# Mutating an antibody Fv against a Flavobacterium zinc finger protein

The target is a CHC2-type zinc finger protein from Flavobacterium, possibly just one domain of it.

Target sequence: MEISVIKQNLPLVNVLQHYNLKEDKNNMLRCPFHDDSTASLQVSFSQNKYKCHACDKKGDVIQFVQDYEKYKRFSWFV

Starting Fv, numbered sequentially along each chain: VH: QVQLQESGAEVMKPGASVKISCKATGYTFTSGLMEWVKQRPGHGLEWIGEIHMVFNLAYYNEKFKGKATFTADTSSNTAYMQLSSLTSEDSAVYYCARDDEGITYWGQGTTLTVSS VL: DIELTQSPATLSVTPGDSVSLSCRASQSAGEGLHWYQQKSHESPRLLIKYASQTVSGIPSRFSGSGSGTDFTLSINSVETEDFGMYFCQQLDSLPMTFGGGTKLEIK

Backbone model:
Amino acid sequence: MEISVIKQNLPLVNVLQHYNLKEDKNNMLRCPFHDDSTASLQVSFSQNKYKCHACDKKGDVIQFVQDYEKYKRFSWFV
Amino acid sequence: QVQLQESGAEVMKPGASVKISCKATGYTFTSGLMEWVKQRPGHGLEWIGEIHMVFNLAYYNEKFKGKATFTADTSSNTAYMQLSSLTSEDSAVYYCARDDEGITYWGQGTTLTVSS
Amino acid sequence: DIELTQSPATLSVTPGDSVSLSCRASQSAGEGLHWYQQKSHESPRLLIKYASQTVSGIPSRFSGSGSGTDFTLSINSVETEDFGMYFCQQLDSLPMTFGGGTKLEIK
């Protein structure tokens, strides 16, 4: 077997930075997964997890990447 | 000009492994995802899975878990798919594809022939 | 998994005819469906994105409609370069899936 998949430790803070998303001092941000006018997405960097209290999107950092890439795929709807 | 350039055709024996490459040039993609697709006569197109080339996260169709392994080299903008334990069922054309902002770009395809 | 069923499997027409190709999903794909053309020994070519949206460089005789489970690709006044295979793809949920294709051939 020539190639193995290396499981990386991927901090949610680095993922947010990559996507140009910035939490406030309470670890809240506007949720990208629904039309959000207030900060309803909570991040936990110690648990490497997120939860939106408005639309119920939640998961670990792997799920966040999956959700955000789907959002990008459909974000061009005007 | 956006281009996805795949490695050349392969002829392999049963039980071997093969590694197919896909290099992206020309366009700066905003999506990090690279898709892999299998096409056989009589079986149509099958989605093998995808890899996020920045985060090196791979997502596999359950049908191809254990068969396909994705890796990426971000510095060369190249994705790789390894197929293991080859059988005649693995003979197909393999495409890489990248969907970015509603436009889908396809590689030229890599023909794999597995024969004894 | 969302299964996509394309019909008919083969459609024989004369240039100048207008035709409709069907793609039916086993459960809702919303508007997350693309249409492709594929000619022999070529990669797929995107014709219609997100069920009904136009793609730059694609002739206007191609149009798409539908949402949810029933999708249609329409070709108004088929030209000789249009003969080949047509596939639908859903990208609404993983795994992404493709229809079995419709062959458009000259009568």
């Amino acid at each position: 077997m020539e190639i193995s998949v290396i499981k990386q430790n991927l901090p949610l803070v680095n993922v947010l930075q990559h996507y140009n998303l910035k939490e406030d001092k309470n670890n809240m941000l506007r949720c990208p997964f629904h039309d959000d006018s207030t900060a309803s997405l909570q991040v936990s960097f110690s648990q490497n997890k997120y939860k939106c209290h408005a639309c119920d999107k939640k998961g670990d950092v792997i799920q966040f990447v999956q959700d955000y890439e789907k959002y990008k795929r459909f974000s061009w709807f005007v | 000009q956006v281009q996805l350039q795949e490695s050349g055709a392969e002829v392999m024996k049963p039980g071997a492994s093969v590694k197919i490459s896909c290099k992206a040039t020309g366009y700066t993609f905003t999506s990090g995802l690279m898709e892999w697709v299998k096409q056989r006569p009589g079986h149509g197109l099958e989605w093998i899975g995808e890899i996020h080339m920045v985060f090196n996260l791979a997502y596999y169709n359950e049908k191809f878990k254990g068969k396909a392994t994705f890796t990426a080299d971000t510095s060369s903008n190249t994705a790789y798919m390894q197929l293991s334990s080859l059988t005649s069922e693995d003979s197909a054309v393999y495409y890489c594809a990248r969907d970015d902002e509603g436009i889908t770009y396809w590689g030229q395809g890599t023909t794999l022939t597995v024969s004894s | 998994d969302i299964e996509l069923t394309q019909s008919p499997a083969t459609l024989s027409v004369t240039p100048g005819d207008s035709v409709s190709l069907s793609c039916r999903a086993s459960q809702s794909a919303g508007e997350g469906l693309h249409w492709y053309q594929q000619k022999s020994h070529e990669s797929p070519r995107l014709l219609i994105k997100y069920a009904s949206q136009t793609v730059s460089g694609i002739p206007s005789r191609f149009s798409g409609s539908g949402s949810g489970t029933d999708f249609t690709l329409s070709i108004n006044s088929v030209e000789t370069e249009d003969f080949g295979m047509y596939f639908c793809q859903q990208l609404d949920s993983l795994p992404m899936t493709f229809g079995g294709g419709t062959k458009l051939e000259i009568k």

All structures and binding effects here are computed predictions, not experimental measurements.

## Heavy-chain Gly32→Asn + Phe55→Glu + light-chain Tyr50→Trp + Leu91→Ile

Heavy-chain Gly32 grazes target Glu69, while Phe55 nestles among target Leu10, Val15, His18, Tyr19 and Val65. Light-chain Tyr50 contacts target Arg73, Phe74 and Phe77, and Leu91 leans on Arg73.

The combination is predicted to be severely damaging, and no reliable binding pose emerges. Putting a charge into Phe55's largely hydrophobic patch is a plausible cause, though no mutation is isolated.

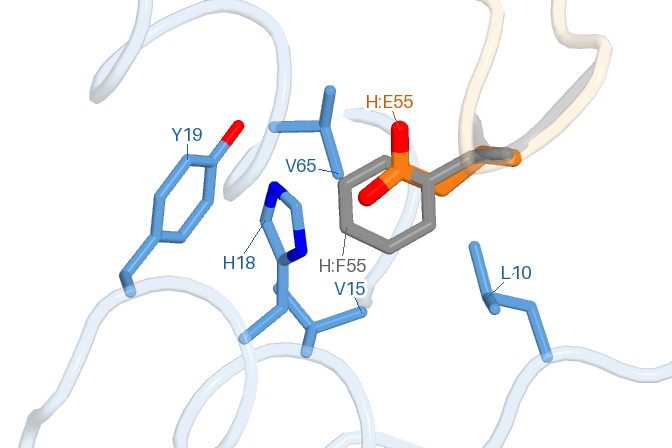
Heavy-chain Phe55→Glu, overlaid on the earlier pose near target Leu10, Val15, His18, Tyr19 and Val65, with the old side chain gray, the new orange and the target blue. Here and below, any dashes link polar atoms that lie close in one sampled model; only those that persist from model to model count as bonds in the text.

## Heavy-chain Phe55→Trp

Here Phe55, with those same target contacts, changes alone. Predicted affinity decreases sharply. Tryptophan loses target Tyr19 while keeping the other neighbors, suggesting that its larger ring fits this patch poorly.

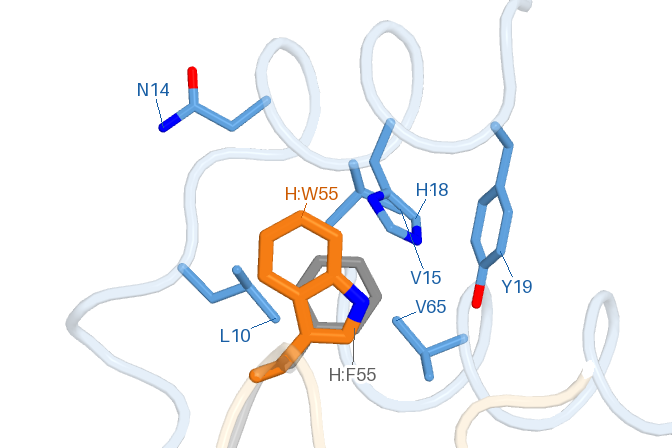
Heavy-chain Phe55→Trp beside target Leu10, Val15, His18, Tyr19 and Val65.

## Heavy-chain Asp99→His + Asp100→Glu

In CDR-H3, Asp99 brushes target Arg73 and Asp100 has no lasting contact. The pair is predicted to be advantageous and becomes the incumbent, the best design so far.

Neither new residue holds the target steadily. Instead, target Arg73 gives up salt bridges to heavy-chain Glu35 and Glu50, gaining a hydrogen bond with light-chain Leu91's backbone and packing against light-chain Met96. Light-chain Asp92 gains a salt bridge to target Lys70. The benefit may be indirect, with less negative charge nearby letting Arg73 settle against the light chain.

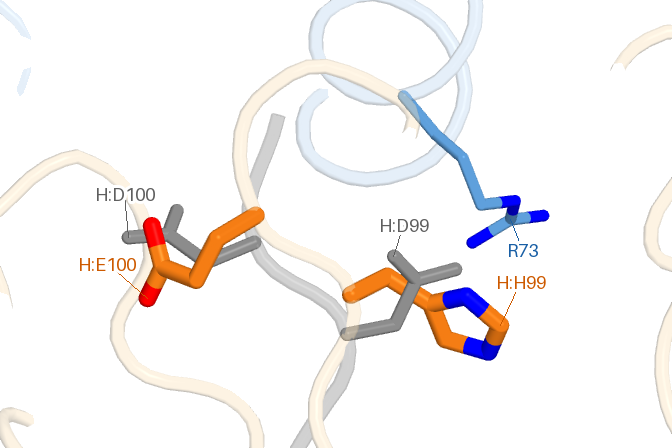
Heavy-chain Asp99→His + Asp100→Glu near target Arg73.

## Heavy-chain Gly32→Asp

Gly32 makes no steady contact in the incumbent. Aspartate is predicted to be tolerated, without improvement, and is not kept. It hydrogen-bonds to target His18 and forms a salt bridge with Lys72, but repulsion from nearby Glu69 may offset both.

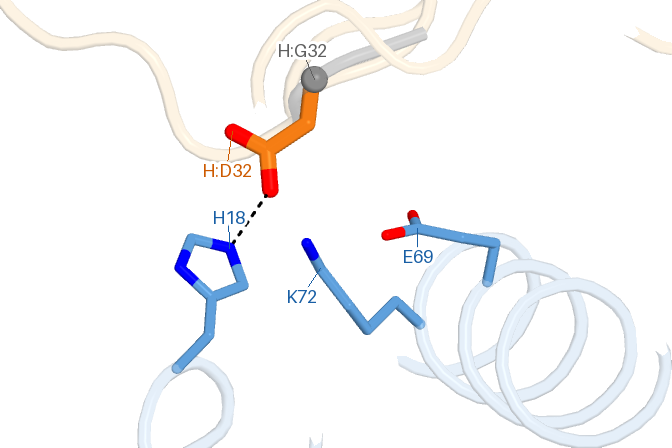
Heavy-chain Gly32→Asp with target His18, Glu69 and Lys72.

## Heavy-chain Phe29→Gln + Leu33→Ile + His52→Tyr + Tyr59→Phe

Phe29 has no stable contact. Leu33 and His52 rest against target Glu69, with His52 also hydrogen-bonding to it and touching Val65. Tyr59 packs and hydrogen-bonds at target Ile62 and Gln66.

Predicted affinity decreases. The packing survives, but the hydrogen bonds from heavy-chain positions 52 and 59 vanish, as does one between heavy-chain Thr30's backbone and target Lys72. These polar losses could explain the decline.

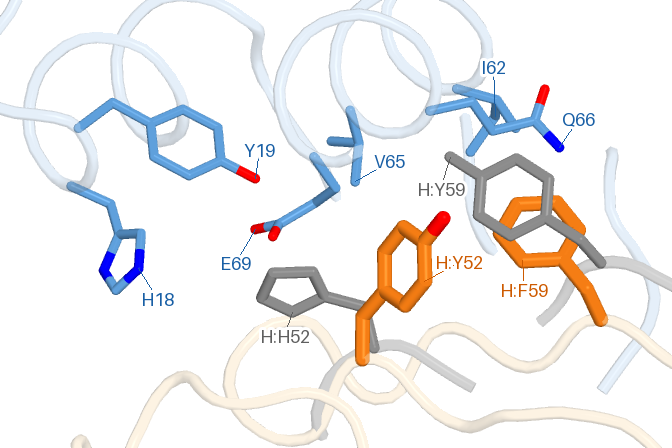
Heavy-chain Tyr59→Phe + His52→Tyr with target Ile62, Val65, Gln66 and Glu69.

## Heavy-chain Asn56→Leu + Glu101→Lys

Asn56 has no regular partner, and Glu101 lies against target Trp76. Predicted affinity is essentially unchanged, so the incumbent stays. Leucine only skims target Ile6, and lysine still packs against Trp76, suggesting that charge matters little to this contact.

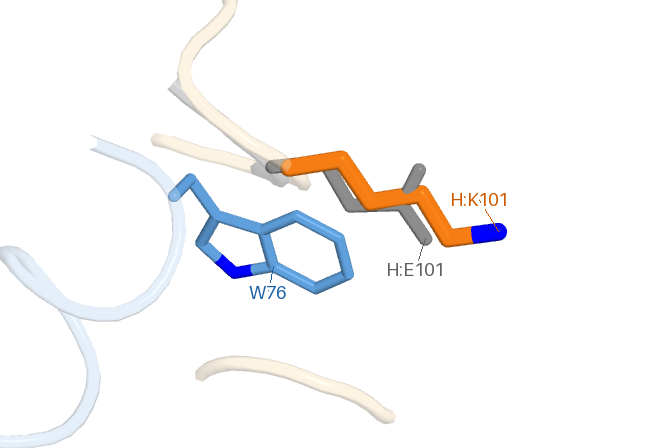
Heavy-chain Glu101→Lys beside target Trp76.

## Heavy-chain Asn56→Leu + Leu57→Ile + light-chain Leu91→Ile + Met96→Phe

Next to the unengaged heavy-chain Asn56, Leu57 touches target Ile62 and Val65. Light-chain Leu91 and Met96 both contact target Arg73.

The set is predicted to be tolerated but does not displace the incumbent. Heavy-chain Ile57 adds target Leu10, light-chain Ile91 adds target Phe74, and the Arg73 contacts persist. These sites seem to accept similar hydrophobic side chains without rewarding extra contact.

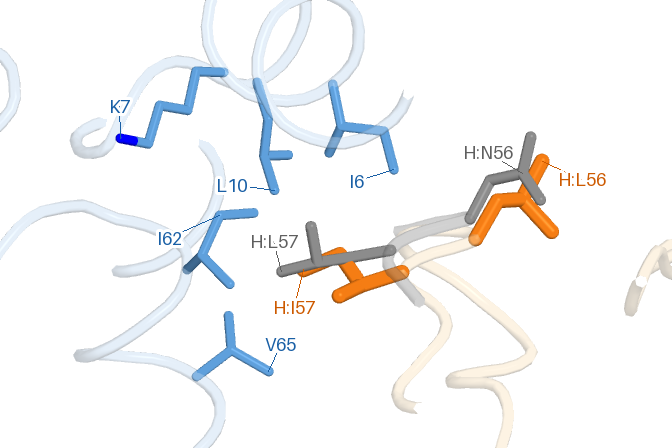
Heavy-chain Leu57→Ile + Asn56→Leu near target Ile6, Leu10, Ile62 and Val65.

## Heavy-chain Gly32→Asp + Asn56→Leu

Neither original residue holds the target. Predicted affinity stays about level, and the pair is set aside. Asp32 again sits among target His18, Lys72 and Glu69, probably balancing attraction with repulsion, while Leu56 makes only glancing contacts.

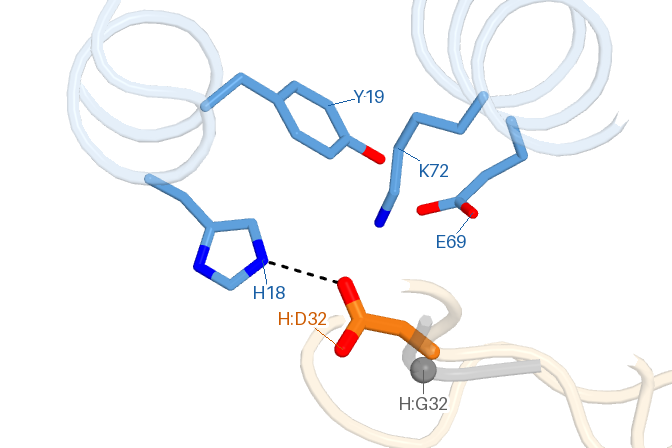
Heavy-chain Gly32→Asp among target His18, Tyr19, Glu69 and Lys72.

## Heavy-chain Glu101→Lys + light-chain Leu91→Met

Heavy-chain Glu101 rests on target Trp76; light-chain Leu91 packs against target Arg73 and hydrogen-bonds to it through the backbone. The variant is predicted to be tolerated, leaving the incumbent in place. Both replacements preserve these contacts, which likely explains the flat result.

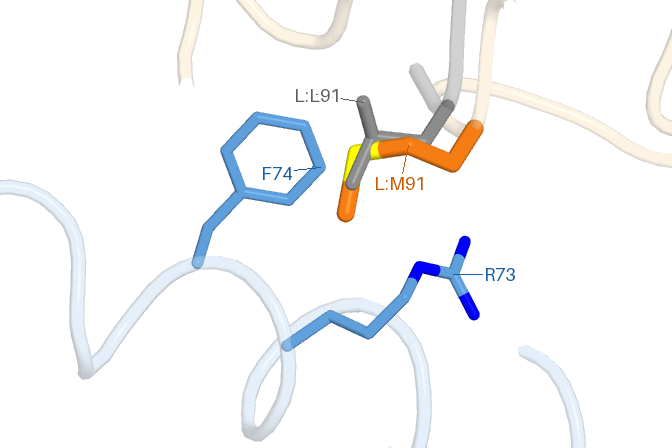
Light-chain Leu91→Met beside target Arg73 and Phe74.

## Heavy-chain Gly32→Asp + light-chain Leu91→Met

This variant changes the unengaged heavy-chain Gly32 along with light-chain Leu91, the partner of target Arg73. Although each mutation appeared in a neutral variant, together they are predicted to be damaging.

Asp32 makes its usual contacts, but Met91 now lacks the backbone hydrogen bond to Arg73. That loss may be the cost, and it suggests that a mutation's effect depends on its company.

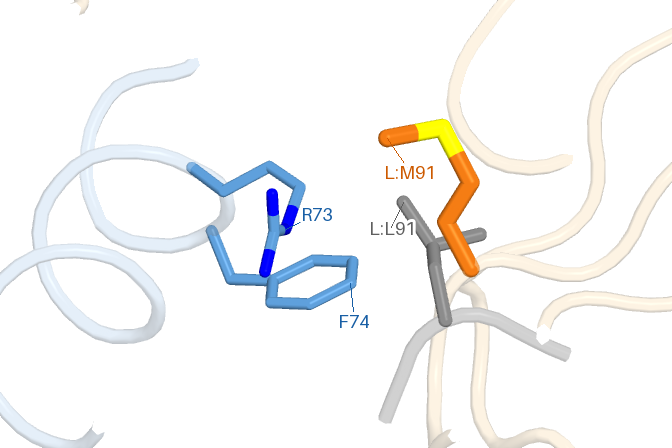
Light-chain Leu91→Met with target Arg73 and Phe74.

## Heavy-chain Gly32→Asp + Asn56→Leu + Glu101→Lys + light-chain Tyr50→Gly

Of the heavy-chain residues, only Glu101 has a steady contact, with target Trp76. Light-chain Tyr50 hydrogen-bonds to target Arg73's backbone and lies against Phe74, Trp76 and Phe77.

Predicted affinity increases, and all four mutations enter the incumbent. Gly50 retains just a faint touch on target Phe77. Meanwhile, heavy-chain His99 now packs against target Trp76, and heavy-chain Asp32 and His52 hydrogen-bond to target His18 and Tyr19, respectively. Removing the tyrosine may let the target's aromatic residues reseat, but it is never tested alone and cannot take sole credit.

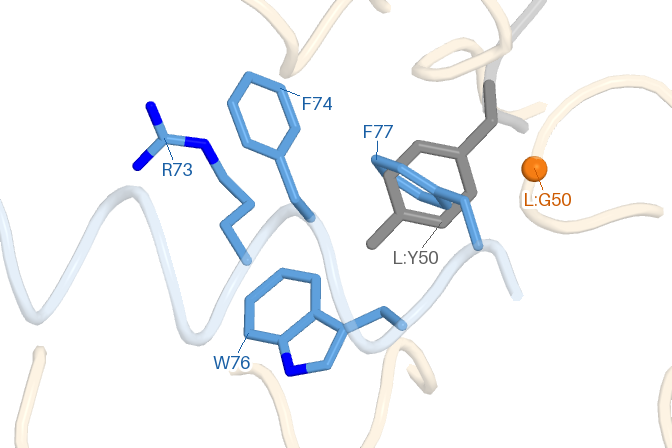
Light-chain Tyr50→Gly near target Arg73, Phe74, Trp76 and Phe77.

## Heavy-chain Asp32→Phe

Asp32 hydrogen-bonds to target His18, close to Glu69. Phenylalanine here is predicted to be strongly damaging. It finds no steady contact, and since glycine was acceptable earlier, a bulky ring in polar surroundings probably matters beyond the lost bond.

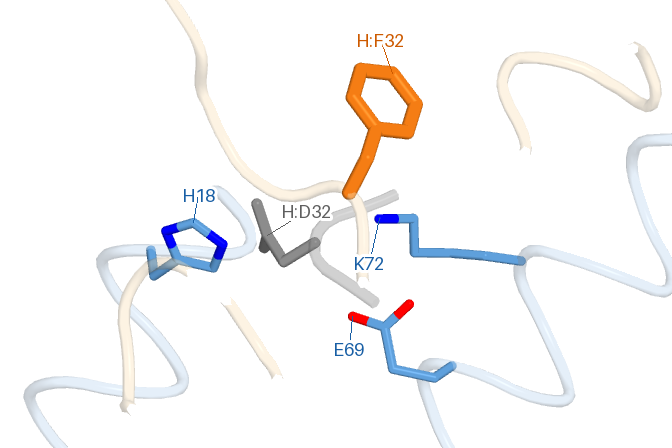
Heavy-chain Asp32→Phe near target His18, Glu69 and Lys72.

## Heavy-chain Asp32→Glu + Leu57→Val + Lys101→Thr + light-chain Glu31→Arg

Heavy-chain Asp32 bonds to target His18, and Leu57 touches target Leu10 and Val65. Heavy-chain Lys101 and light-chain Glu31 just graze target Trp76 and Phe77, respectively.

Predicted affinity hardly moves, and the incumbent stands. Glu32 keeps the His18 bond, Val57 shifts to target Ile62, and the other two remain peripheral. Conserving the chemistry at the closer contacts seems sufficient.

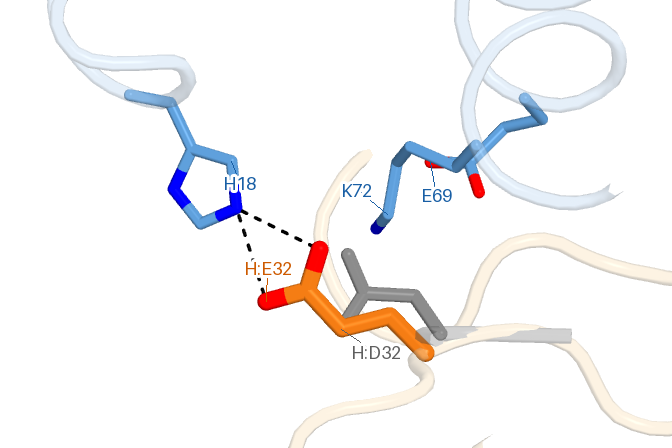
Heavy-chain Asp32→Glu with target His18, Glu69 and Lys72.

## Heavy-chain Asp32→Leu + His99→Lys

Asp32 holds target His18, while His99 sits against target Trp76. Predicted affinity decreases. Lys99 keeps its packing, but Leu32 cannot make the side-chain hydrogen bond. This fits a preference against large nonpolar residues at position 32, although the lysine may contribute.

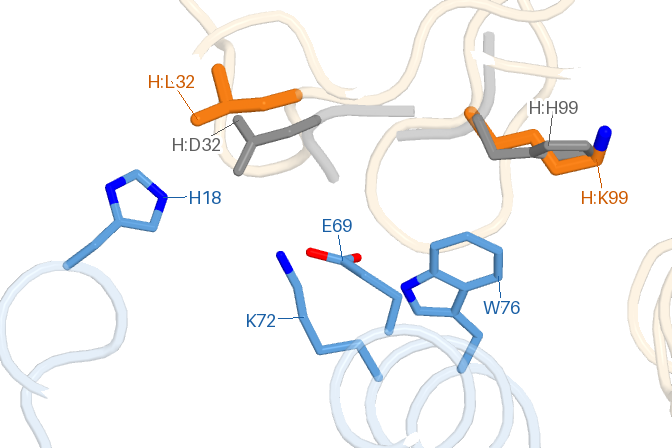
Heavy-chain Asp32→Leu + His99→Lys with target His18, Glu69, Lys72 and Trp76.

## Light-chain Leu94→Lys

Leu94 makes only marginal contact with target Arg73. Lysine is predicted to be advantageous and joins the incumbent.

It merely brushes target Gln66, but two hydrogen bonds appear elsewhere: light-chain Asp92's backbone to target Arg73, and light-chain Gln53 to target Trp76's backbone. The gain may come from repositioning the light chain.

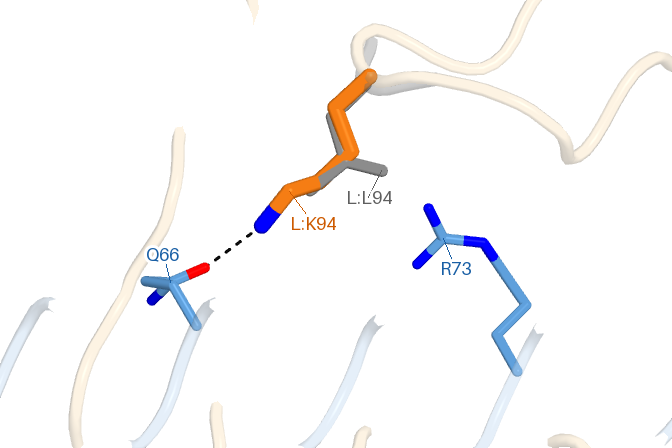
Light-chain Leu94→Lys near target Gln66 and Arg73.

## Heavy-chain Gly102→Ile

Gly102 lies at the edge of target Trp76. The mutation is predicted to be damaging. Isoleucine gains no steady contact, heavy-chain His99 loses Trp76, and target Arg73 trades its bonds with the light-chain Leu91 and Asp92 backbones for a salt bridge to heavy-chain Glu35. A branched side chain may distort a loop that relies on glycine's flexibility.

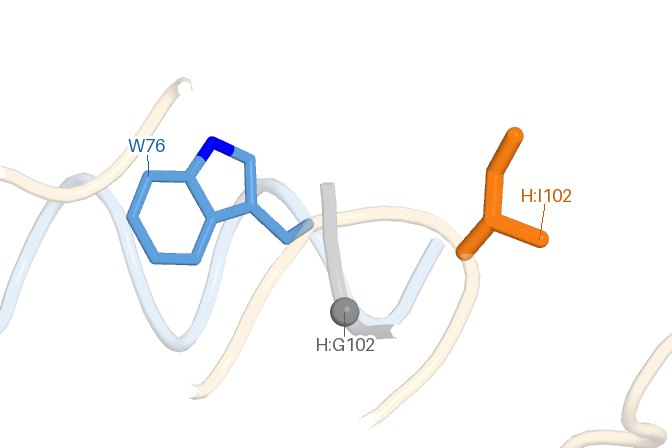
Heavy-chain Gly102→Ile near target Trp76.

## Heavy-chain His52→Ala + light-chain Lys49→Leu

Heavy-chain His52 hydrogen-bonds to target Tyr19 and Glu69, while light-chain Lys49, in the framework, skims target Trp76. Predicted affinity decreases steeply.

Leu49 packs against Trp76, but Ala52 loses both bonds and the pose shifts. Removing the histidine is the likelier cause, though it is not isolated.

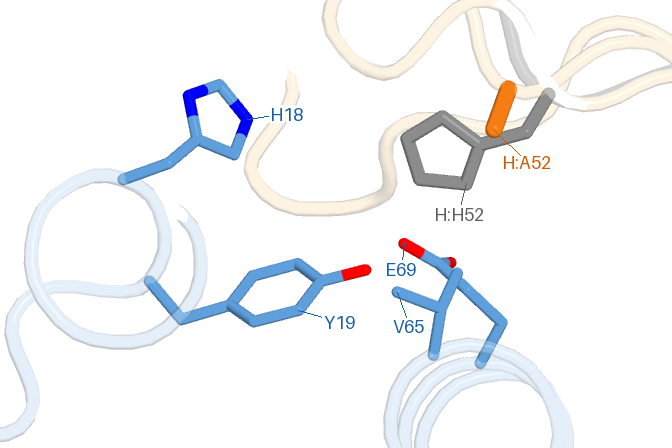
Heavy-chain His52→Ala with target His18, Tyr19, Val65 and Glu69.

## The resulting design

The best design carries heavy-chain Gly32→Asp + Asn56→Leu + Asp99→His + Asp100→Glu + Glu101→Lys and light-chain Tyr50→Gly + Leu94→Lys. Its predicted affinity is far higher than the starting Fv's, and its interface is modelled with confidence.

Final sequences: VH: QVQLQESGAEVMKPGASVKISCKATGYTFTSDLMEWVKQRPGHGLEWIGEIHMVFLLAYYNEKFKGKATFTADTSSNTAYMQLSSLTSEDSAVYYCARHEKGITYWGQGTTLTVSS VL: DIELTQSPATLSVTPGDSVSLSCRASQSAGEGLHWYQQKSHESPRLLIKGASQTVSGIPSRFSGSGSGTDFTLSINSVETEDFGMYFCQQLDSKPMTFGGGTKLEIK

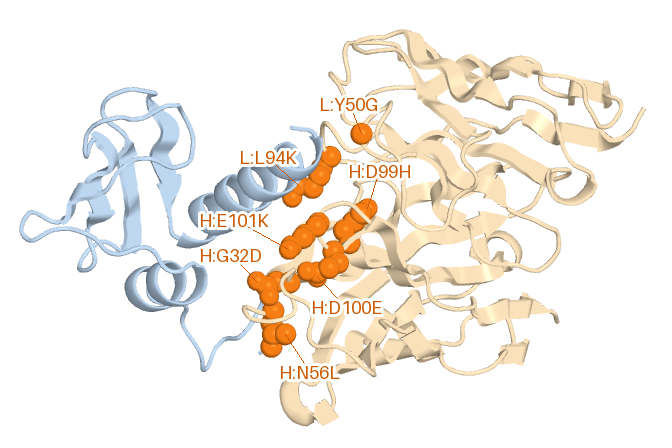
The whole final complex, with the target pale blue, the binder pale orange and side chains that differ from the start as orange spheres.

## What this target wants

The predictions favor phenylalanine at heavy-chain 55, against target Leu10, Val15, His18, Tyr19 and Val65, with an aliphatic neighbor at 57. They favor histidine at heavy-chain 52, bonding to target Tyr19 and Glu69. An acid at heavy-chain 32 suits target His18 and can reach Lys72, though it brings no predicted gain alone.

Across the interface, the favored arrangement has target Arg73 held by the backbones of light-chain 91 and 92 and packed against light-chain Met96, while heavy-chain His99 and light-chain Gln53 engage target Trp76. Lysine at light-chain 94 and glycine at heavy-chain 102 appear to support this, and light-chain 50 needs no large side chain.

The predictions argue against tryptophan, and probably charge, at heavy-chain 55, bulky hydrophobics at heavy-chain 32 or 102, and giving up heavy-chain His52's hydrogen bonds. Salt bridges to target Arg73 are not worth pursuing at the expense of its light-chain contacts.